Researcher: The target is an FAD-binding domain-containing protein from Rotaria sordida.

Target sequence: MASTASSPFVVVVSGGGPVGLTFSLNLTMMMGKHAKIIIYEGRWFVDQHGITRWQGEEQGNTRRNQVVTLQDHVINQMPSFIQEGLFQKINERVWPTSRNIPIREVEDRLFDLIQPFVRNGQVELIPEQLNEQSKHSIE

Starting minibinder: MLPTYTKSGYKIIKLKFGSPDYYLFIIPDKKGNIYVFLVDASDMSEEEIEREAEKLEEFVDRN

In silico complex, binder last:
Amino acid sequence: MASTASSPFVVVVSGGGPVGLTFSLNLTMMMGKHAKIIIYEGRWFVDQHGITRWQGEEQGNTRRNQVVTLQDHVINQMPSFIQEGLFQKINERVWPTSRNIPIREVEDRLFDLIQPFVRNGQVELIPEQLNEQSKHSIE
Amino acid sequence: MLPTYTKSGYKIIKLKFGSPDYYLFIIPDKKGNIYVFLVDASDMSEEEIEREAEKLEEFVDRN
């Protein structure tokens, strides 16, 4: 497939939760520079150093601590680097029992995994909820 | 895990990520950009989900 330097395929993702981040990671892995992915998430903010982060108590928000069970068939369909990123801190004694994981930890790990793609320009993170005004900002 | 399509032909993917149920709507605009919406469908009937898909399609198509 021929690539054009100035015109990537634009994908706008509404939501930076576990599903939105996983979808974005899979898509950027499959499409490379052929896709520009823009993720809108209202639970992010830009800190004093210009770094996008999850809002916490100082920003008036509560991180999601609900526990989820990650299904084997979902995990096994993910690229290996996503699986490693989700479970990297889990040694062998914890791995079989850690499929029950707080949503905030899933979000944090996926957010960390996507950062190289943010740095290389394939993914853009927008700390706001997608709305009608956002459409005018999308190239 | 199999994609489902709306009557207008856009893809709807039901994702089970524990509870609640999530639906992923993949809707192209007229310029060729792709919008992807994650919808928490835990309190929605199938009719409400279809209506939500129509609302999202209208959002994407509105100039």
């Amino acid at each position: 497939m021929a690539s054009t330097a100035s015109s990537p395929f634009v994908v706008v993702v509404s939501g930076g939760g576990p599903v939105g981040l996983t979808f974005s990671l899979n898509l950027t892995m499959m499409m490379g520079k052929h896709a520009k992915i823009i993720i809108y998430e209202g639970r992010w903010f830009v800190d004093q150093h210009g770094i996008t982060r999850w809002q916490g108590e100082e920003q008036g928000n509560t991180r999601r601590n609900q526990v989820v069970t990650l299904q084997d068939h979902v995990i096994n369909q993910m690229p290996s680097f996503i699986q490693e990123g989700l479970f990297q801190k889990i040694n062998e004694r914890v791995w079989p029992t850690s499929r029950n994981i707080p949503i905030r930890e899933v979000e944090d790990r996926l957010f960390d995994l996507i950062q190289p793609f943010v740095r290389n320009g394939q993914v853009e993170l927008i700390p706001e909820q997608l709305n009608e005004q956002s459409k005018h900002s999308i190239e | 895990m199999l994609p489902t399509y709306t009557k207008s032909g856009y893809k709807i993917i039901k994702l089970k990520f524990g509870s609640p149920d999530y639906y992923l709507f993949i809707i192209p605009d007229k310029k060729g950009n792709i919008y992807v919406f994650l919808v928490d469908a835990s309190d929605m009937s199938e009719e409400e989900i279809e209506r939500e898909a129509e609302k999202l399609e209208e959002f994407v198509d509105r100039n």

Modeller: All structures and binding outcomes here are computational estimates, and none has been measured.

Researcher: The first variant changes the binder's threonine 6 to aspartate, asparagine 33 to arginine and isoleucine 34 to leucine. Thr6 has no stable contact. On the fourth strand, Asn33 touches target Val10, while Ile34 meets Phe9 and Val11 and pairs its backbone with Val10 and Val12. What happens?

Modeller: Predicted binding is reduced, so the starting design remains the reference. No reliable bound arrangement emerges, and no single change can be blamed.

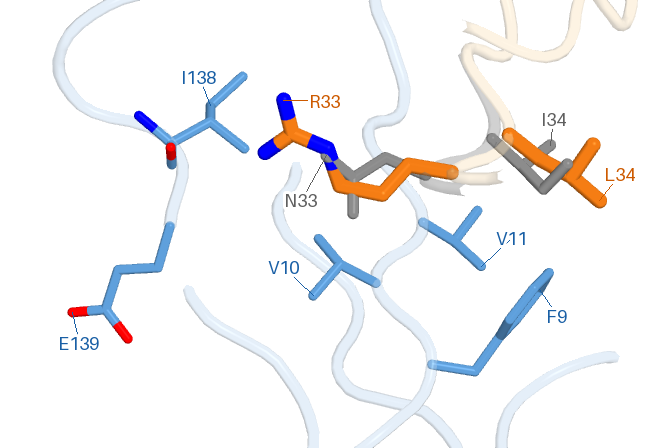
Isoleucine 34 to leucine and asparagine 33 to arginine, overlaid on the earlier pose near target Phe9, Val10 and Val11, with old side chains gray, new ones orange and target residues blue. Throughout, dashed lines are the polar contacts of just the one model drawn; the discussion ignores those that don't recur across predictions.

Researcher: What about isoleucine 34 to leucine with leucine 38 to aspartate and serine 45 to threonine? Leu38, also on the fourth strand, rests against target Val19; Ser45 is in a loop without lasting contact.

Modeller: This is computed to be favorable and becomes the reference. Leu34 preserves the isoleucine's contacts, and Thr45 adds none. Asp38 touches target Val19 and Gly20, hydrogen-bonds to the Gly20 backbone and pairs its own backbone with Ser14. The longer strand pairing may explain the gain, though no change is isolated.

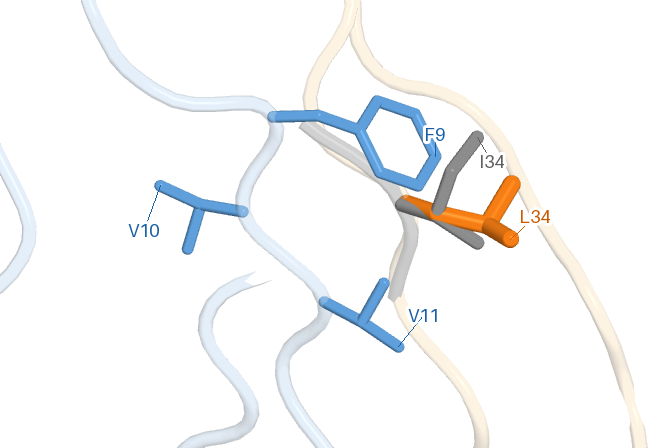
Isoleucine 34 to leucine beside target Phe9, Val10 and Val11.

Researcher: Next come tyrosine 22 to phenylalanine, leucine 24 to methionine and asparagine 63 to serine. On the third strand, Tyr22 touches target Val19, and Leu24 touches Val19 and Phe23. Terminal Asn63 grazes target Lys135.

Modeller: Predicted binding is essentially unchanged, and the reference stays. Phe22 and Met24 cover the same helical target residues, suggesting that this patch accepts similar hydrophobic groups. Ser63 has no stable contact.

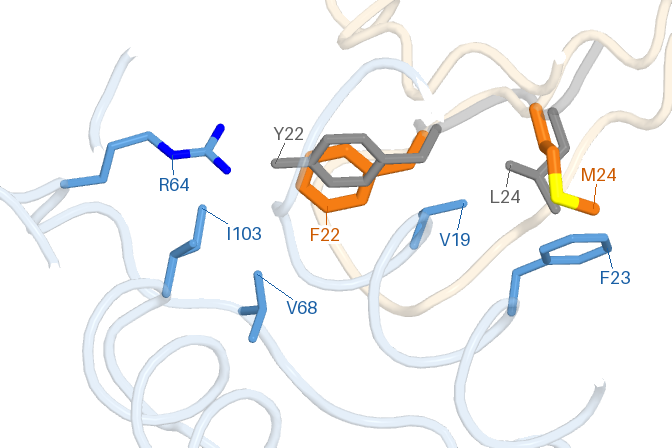
Tyrosine 22 to phenylalanine and leucine 24 to methionine near target Val19 and Phe23.

Researcher: And methionine 1 to glutamine, phenylalanine 37 to glutamine and phenylalanine 59 to methionine? Met1 has no consistent partner. Phe37 lies against target Ser14 and Leu130, and Phe59, on the binder's helix, against Leu130, Asn131, Glu132 and Lys135.

Modeller: Predicted binding is greatly reduced, and the changes are dropped. The binder cannot be placed with confidence. Both rings meet target Leu130, so removing them together may dismantle a shared hydrophobic cluster.

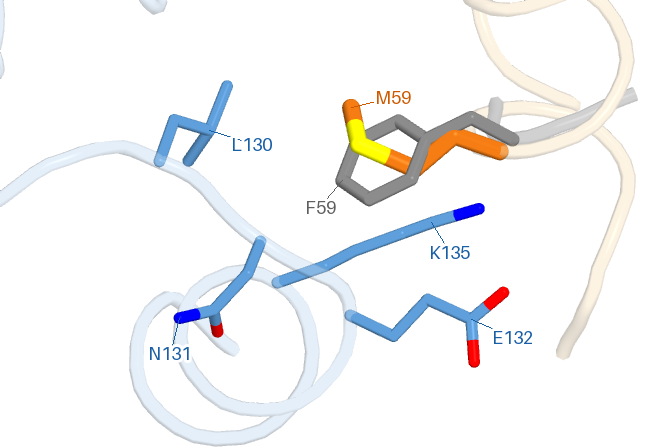
Phenylalanine 59 to methionine with target Leu130, Asn131, Glu132 and Lys135.

Researcher: Suppose the changes are asparagine 33 to phenylalanine, beside target Val10, and phenylalanine 59 to leucine, at that same Leu130 patch.

Modeller: The pair is computed to be unfavorable and is not kept. Phe33 adds target Ile138, but Leu59 retains only Asn131 and Glu132. Backbone hydrogen bonds to target Lys135 disappear from binder positions 59 and 62, while Val60 gains one. The smaller leucine may fill the patch less well, but Phe33 could also contribute.

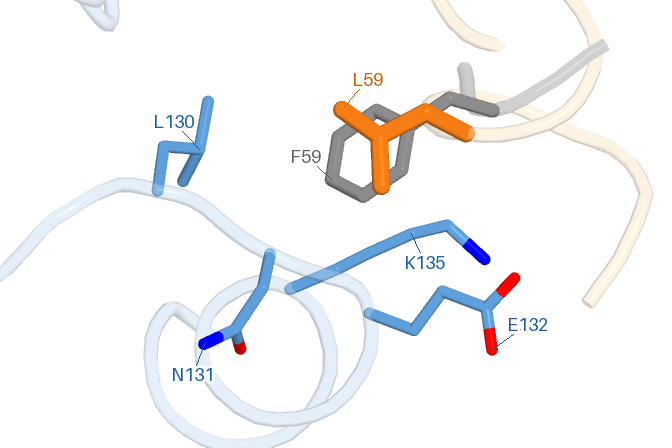
Phenylalanine 59 to leucine with target Leu130, Asn131, Glu132 and Lys135.

Researcher: How does tyrosine 22 to histidine fare alone? The tyrosine leans on target Val19.

Modeller: Predicted binding is improved, and His22 joins the reference. It still touches target Val19, while binder Asp38 loses its hydrogen bond to target Gly20, so that bond appears dispensable. The gain belongs to this change, but the contacts do not explain it.

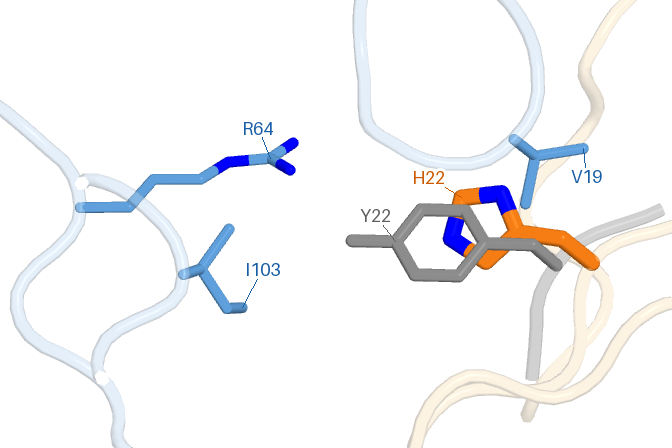
Tyrosine 22 to histidine near target Val19, Arg64 and Ile103.

Researcher: Now take tyrosine 35 to phenylalanine and arginine 62 to leucine. Tyr35 sits against target Val12, Leu130 and Ile138. Arg62, in the binder's tail, forms a salt bridge with target Glu132.

Modeller: Together they reduce predicted binding, so the reference holds. Phe35 keeps the tyrosine's partners and adds target Lys135, whereas Leu62 only brushes Glu132 and Lys135. Losing the salt bridge is the likelier cause.

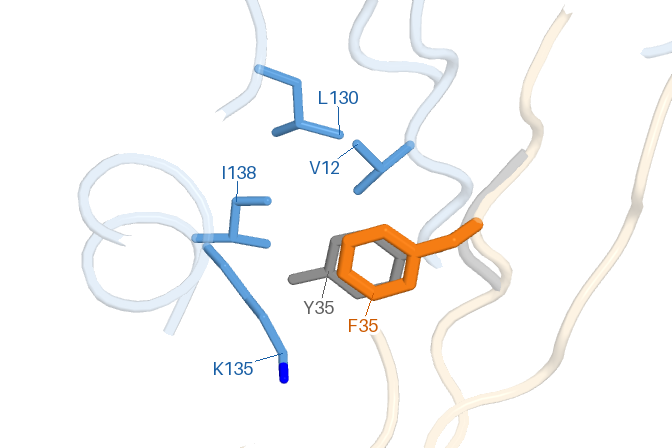
Tyrosine 35 to phenylalanine among target Val12, Leu130, Lys135 and Ile138.

Researcher: What of tyrosine 35 to valine and arginine 62 to tryptophan, plus valine 36 to alanine? Val36 pairs its backbone with target Val12 and Ser14 and nestles against Val13 and Phe23.

Modeller: That set is computed to be strongly unfavorable and is discarded. There is no dependable pose. Shrinking two neighboring side chains probably hollows out the interface, and tryptophan cannot supply the salt bridge.

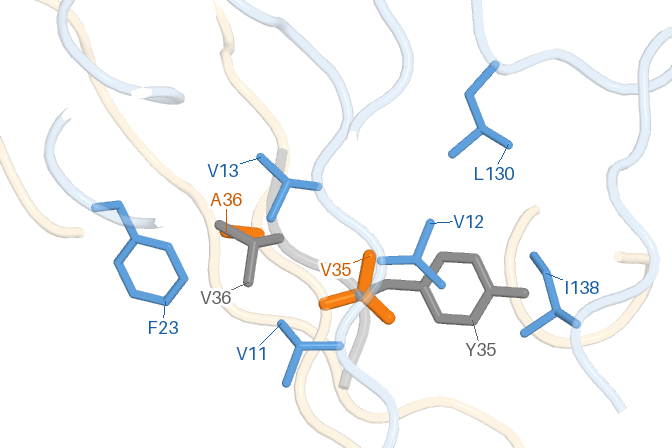
Valine 36 to alanine and tyrosine 35 to valine, overlaid on the earlier pose near target Val12, Val13, Phe23 and Leu130.

Researcher: Another variant has leucine 34 to aspartate, tyrosine 35 to tryptophan and aspartate 38 to valine. Leu34 covers target Phe9 and Val11, Tyr35 covers Val12, Leu130 and Ile138, and Asp38 meets Ser14 and Val19.

Modeller: Predicted binding falls sharply, and none is retained. The bound structure is uncertain. A charge in the hydrophobic site of Leu34 is plausibly costly, and the larger Trp35 may not fit.

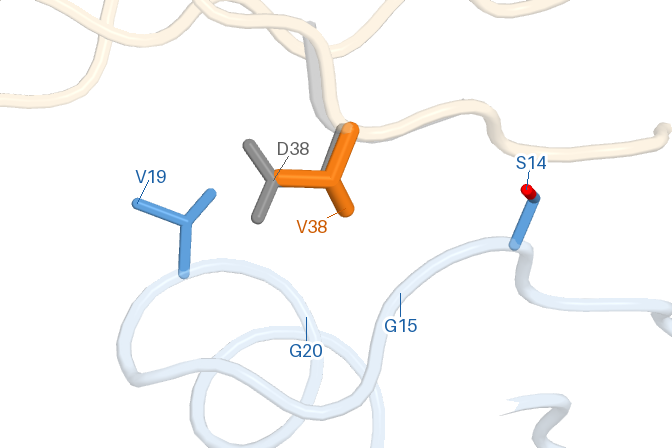
Aspartate 38 to valine, overlaid on the earlier pose near target Ser14, Gly15, Val19 and Gly20.

Researcher: And aspartate 40 to asparagine, farther along the fourth strand, where there is no persistent target contact?

Modeller: It is computed to be about neutral, so Asp40 stays. Asn40 also has no regular partner, suggesting that this charge matters little here.

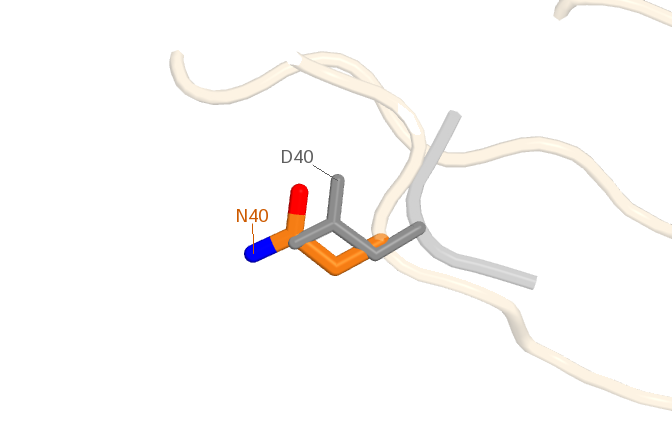
Aspartate 40 to asparagine, with no target residue near enough to draw.

Researcher: Consider tyrosine 35 to tryptophan, valine 36 to tyrosine and aspartate 38 to leucine. The old residues run along target Val12 to Ser14, with Val36 also facing Phe23.

Modeller: Predicted binding is much reduced, leaving the reference in place. No trustworthy complex is predicted. Larger rings at 35 and 36 could push the paired strands apart, though the loss of Asp38 may matter too.

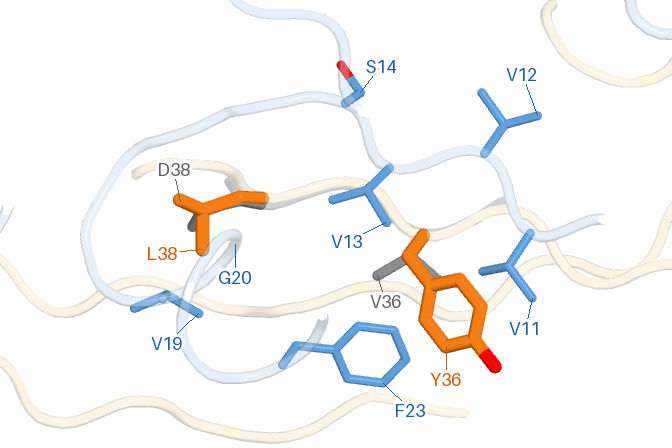
Valine 36 to tyrosine and aspartate 38 to leucine, overlaid on the earlier pose near target Val13, Ser14, Val19 and Phe23.

Researcher: What follows from lysine 16 to glutamine and asparagine 33 to glutamine? Lys16, on the second strand, skims target Val74, and Asn33 touches Val10.

Modeller: Predicted binding stays about level, and neither is adopted. Each glutamine reproduces the old contact, consistent with tolerance for these polar swaps.

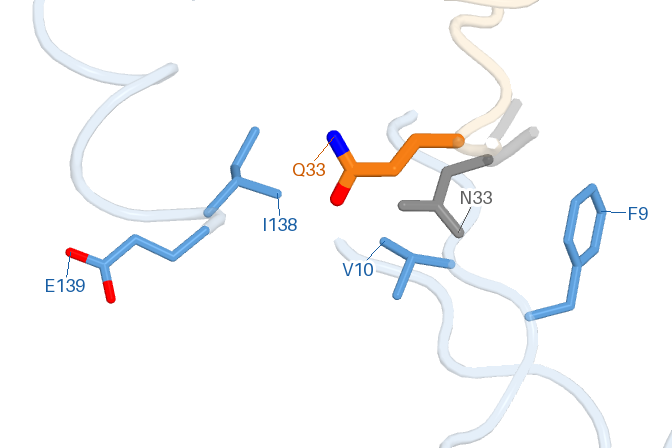
Asparagine 33 to glutamine near target Phe9, Val10, Ile138 and Glu139.

Researcher: Then lysine 31 to arginine, tyrosine 35 to arginine and valine 36 to phenylalanine? Loop residue Lys31 just reaches target Glu139. Tyr35 occupies the target's Val12, Leu130 and Ile138 patch, and Val36 faces Val13 and Phe23.

Modeller: The combination is computed to be highly unfavorable and is set aside. Without a credible pose, I can only infer that Arg35 brings charge into a hydrophobic patch and Phe36 crowds a site suited to valine.

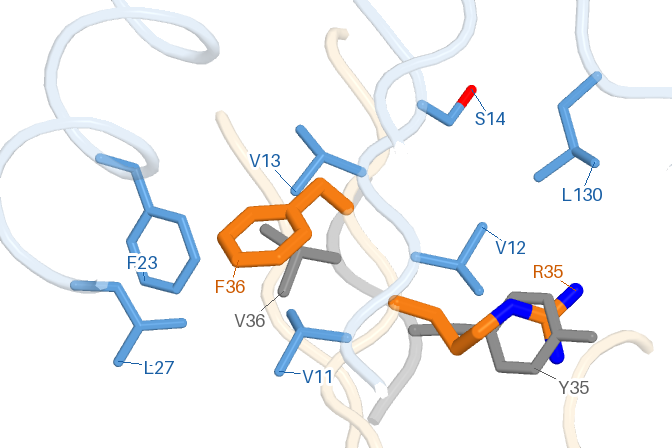
Valine 36 to phenylalanine and tyrosine 35 to arginine, overlaid on the earlier pose near target Val12, Val13, Phe23 and Leu130.

Researcher: How about proline 20 to glutamate with asparagine 33 to arginine? Binder Pro20, on the third strand, has no stable contact; Asn33 still touches target Val10.

Modeller: Predicted binding is greatly improved, and both enter the reference. Glu20 forms a salt bridge with target Arg64, and Arg33 spans target Val10 and Ile138, although binder Leu15 eases away from target Val19. The new charge pair is a plausible driver, but the two effects are not separated. With Arg33 and Leu34 both accepted, Asp6 becomes a suspect in the first variant, although the surrounding sequence differs.

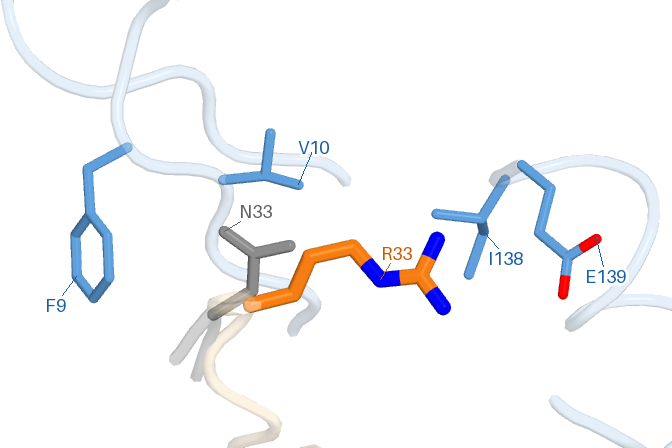
Asparagine 33 to arginine near target Phe9, Val10, Ile138 and Glu139.

Researcher: Next are glutamate 20 to phenylalanine, phenylalanine 37 to histidine and phenylalanine 59 to leucine. Glu20 holds that salt bridge, and both old rings touch target Leu130.

Modeller: There is a large reduction in predicted binding, so the reference stands. Phe20 trades the bridge for target Val68 and Ile103, while binder Asp40 picks up Arg64. His37 hydrogen-bonds to target Ser14 but leaves Leu130. Leu59 keeps all the old contacts this time, which points more toward positions 20 and 37.

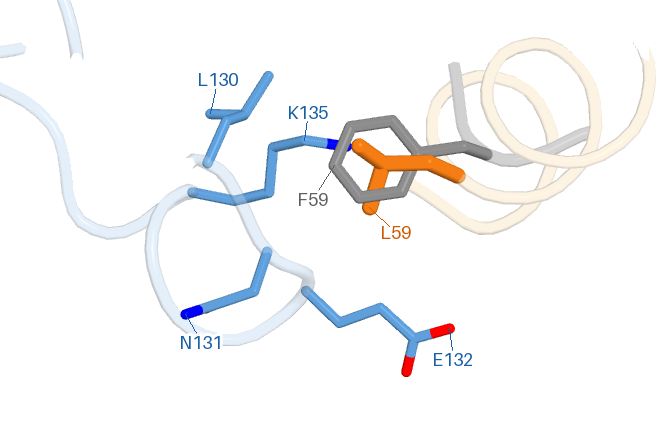
Phenylalanine 59 to leucine beside target Leu130, Asn131, Glu132 and Lys135.

Researcher: What about phenylalanine 17 to glutamate, leucine 24 to arginine and glycine 32 to aspartate? In the reference, second-strand Phe17 sits among target Pro18, Val68, Leu70, Ile103 and Val106. Leu24 covers target Val19 and Phe23, and Gly32 grazes Phe9.

Modeller: These are computed to be very unfavorable and are not carried forward. The binder shifts: Glu17 has no lasting contact, Arg24 keeps only target Phe23, and Asp32 brushes Phe9 and Val10. The bridge to target Arg64 also breaks. Charging two hydrophobic anchors probably accounts for the loss.

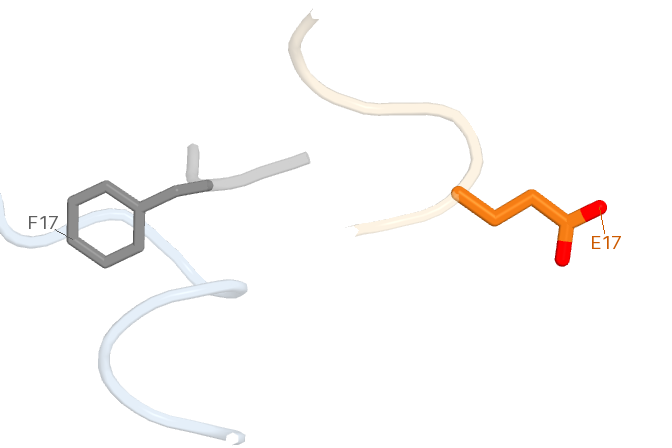
Phenylalanine 17 to glutamate, with the old binder overlaid on the new pose and no target residue near enough to draw.

Researcher: And leucine 15 to methionine, serine 19 to aspartate and tyrosine 35 to phenylalanine? Leu15 only skims target Val19, the binder's loop residue Ser19 has no stable partner, and Tyr35 now touches target Val12 and Leu130.

Modeller: Predicted binding is improved, making this the reference. Met15 lies against target Val19 and Thr22, Phe35 adds Ile138, and binder Ile13 gains target Phe23. Asp19 remains unengaged. Broader hydrophobic packing is the likely benefit, though no single change can take the credit.

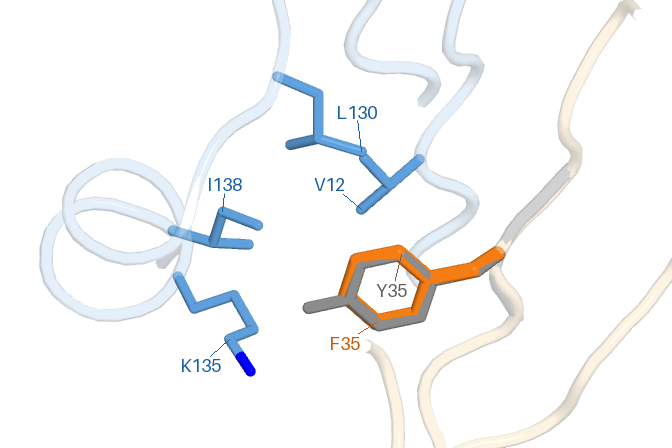
Tyrosine 35 to phenylalanine beside target Val12, Leu130, Lys135 and Ile138.

Researcher: Which design is best overall?

Modeller: That latest reference, whose interface is confidently modelled and whose predicted binding is greatly improved over the start.

Final sequence: MLPTYTKSGYKIIKMKFGDEDHYLFIIPDKKGRLFVFDVDASDMTEEEIEREAEKLEEFVDRN

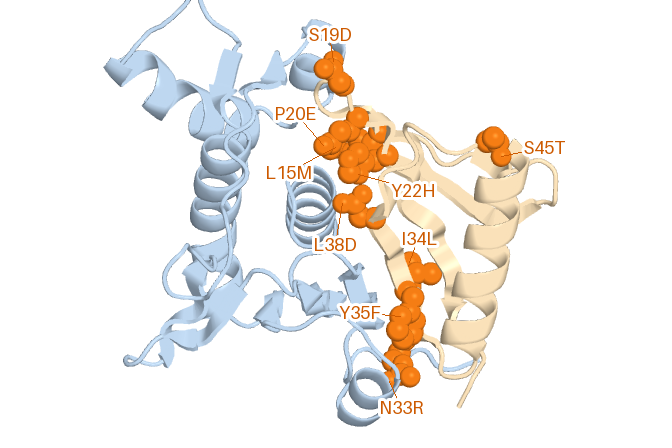
The whole final complex, with the target pale blue, the binder pale orange and side chains that differ from the start as orange spheres.

Researcher: What does this target want from a binder?

Modeller: The predictions favor a strand that pairs with target Val10, Val12 and Ser14 through the backbones of binder Leu34, Val36 and Asp38. Its side chains are preferably aliphatic at 34, valine-sized at 36, and phenyl-sized aromatics at 35 and 37, which join Phe59 around target Leu130.

They also favor binder Phe17 in the pocket around target Val68 and Ile103, and hydrophobic residues at 13, 15 and 24 over the target helix bearing Val19 and Phe23. Histidine is preferred to tyrosine at 22, the only gain traced to a single change. Binder Glu20 and Arg62 complement target Arg64 and Glu132, while Arg33 reaches across target Val10 and Ile138.

Mostly on the evidence of combined changes, the predictions argue against charge at binder positions 17, 24, 34 or 35, markedly larger or smaller side chains at 35 and 36, replacing the rings at 37 and 59, and giving up either salt bridge.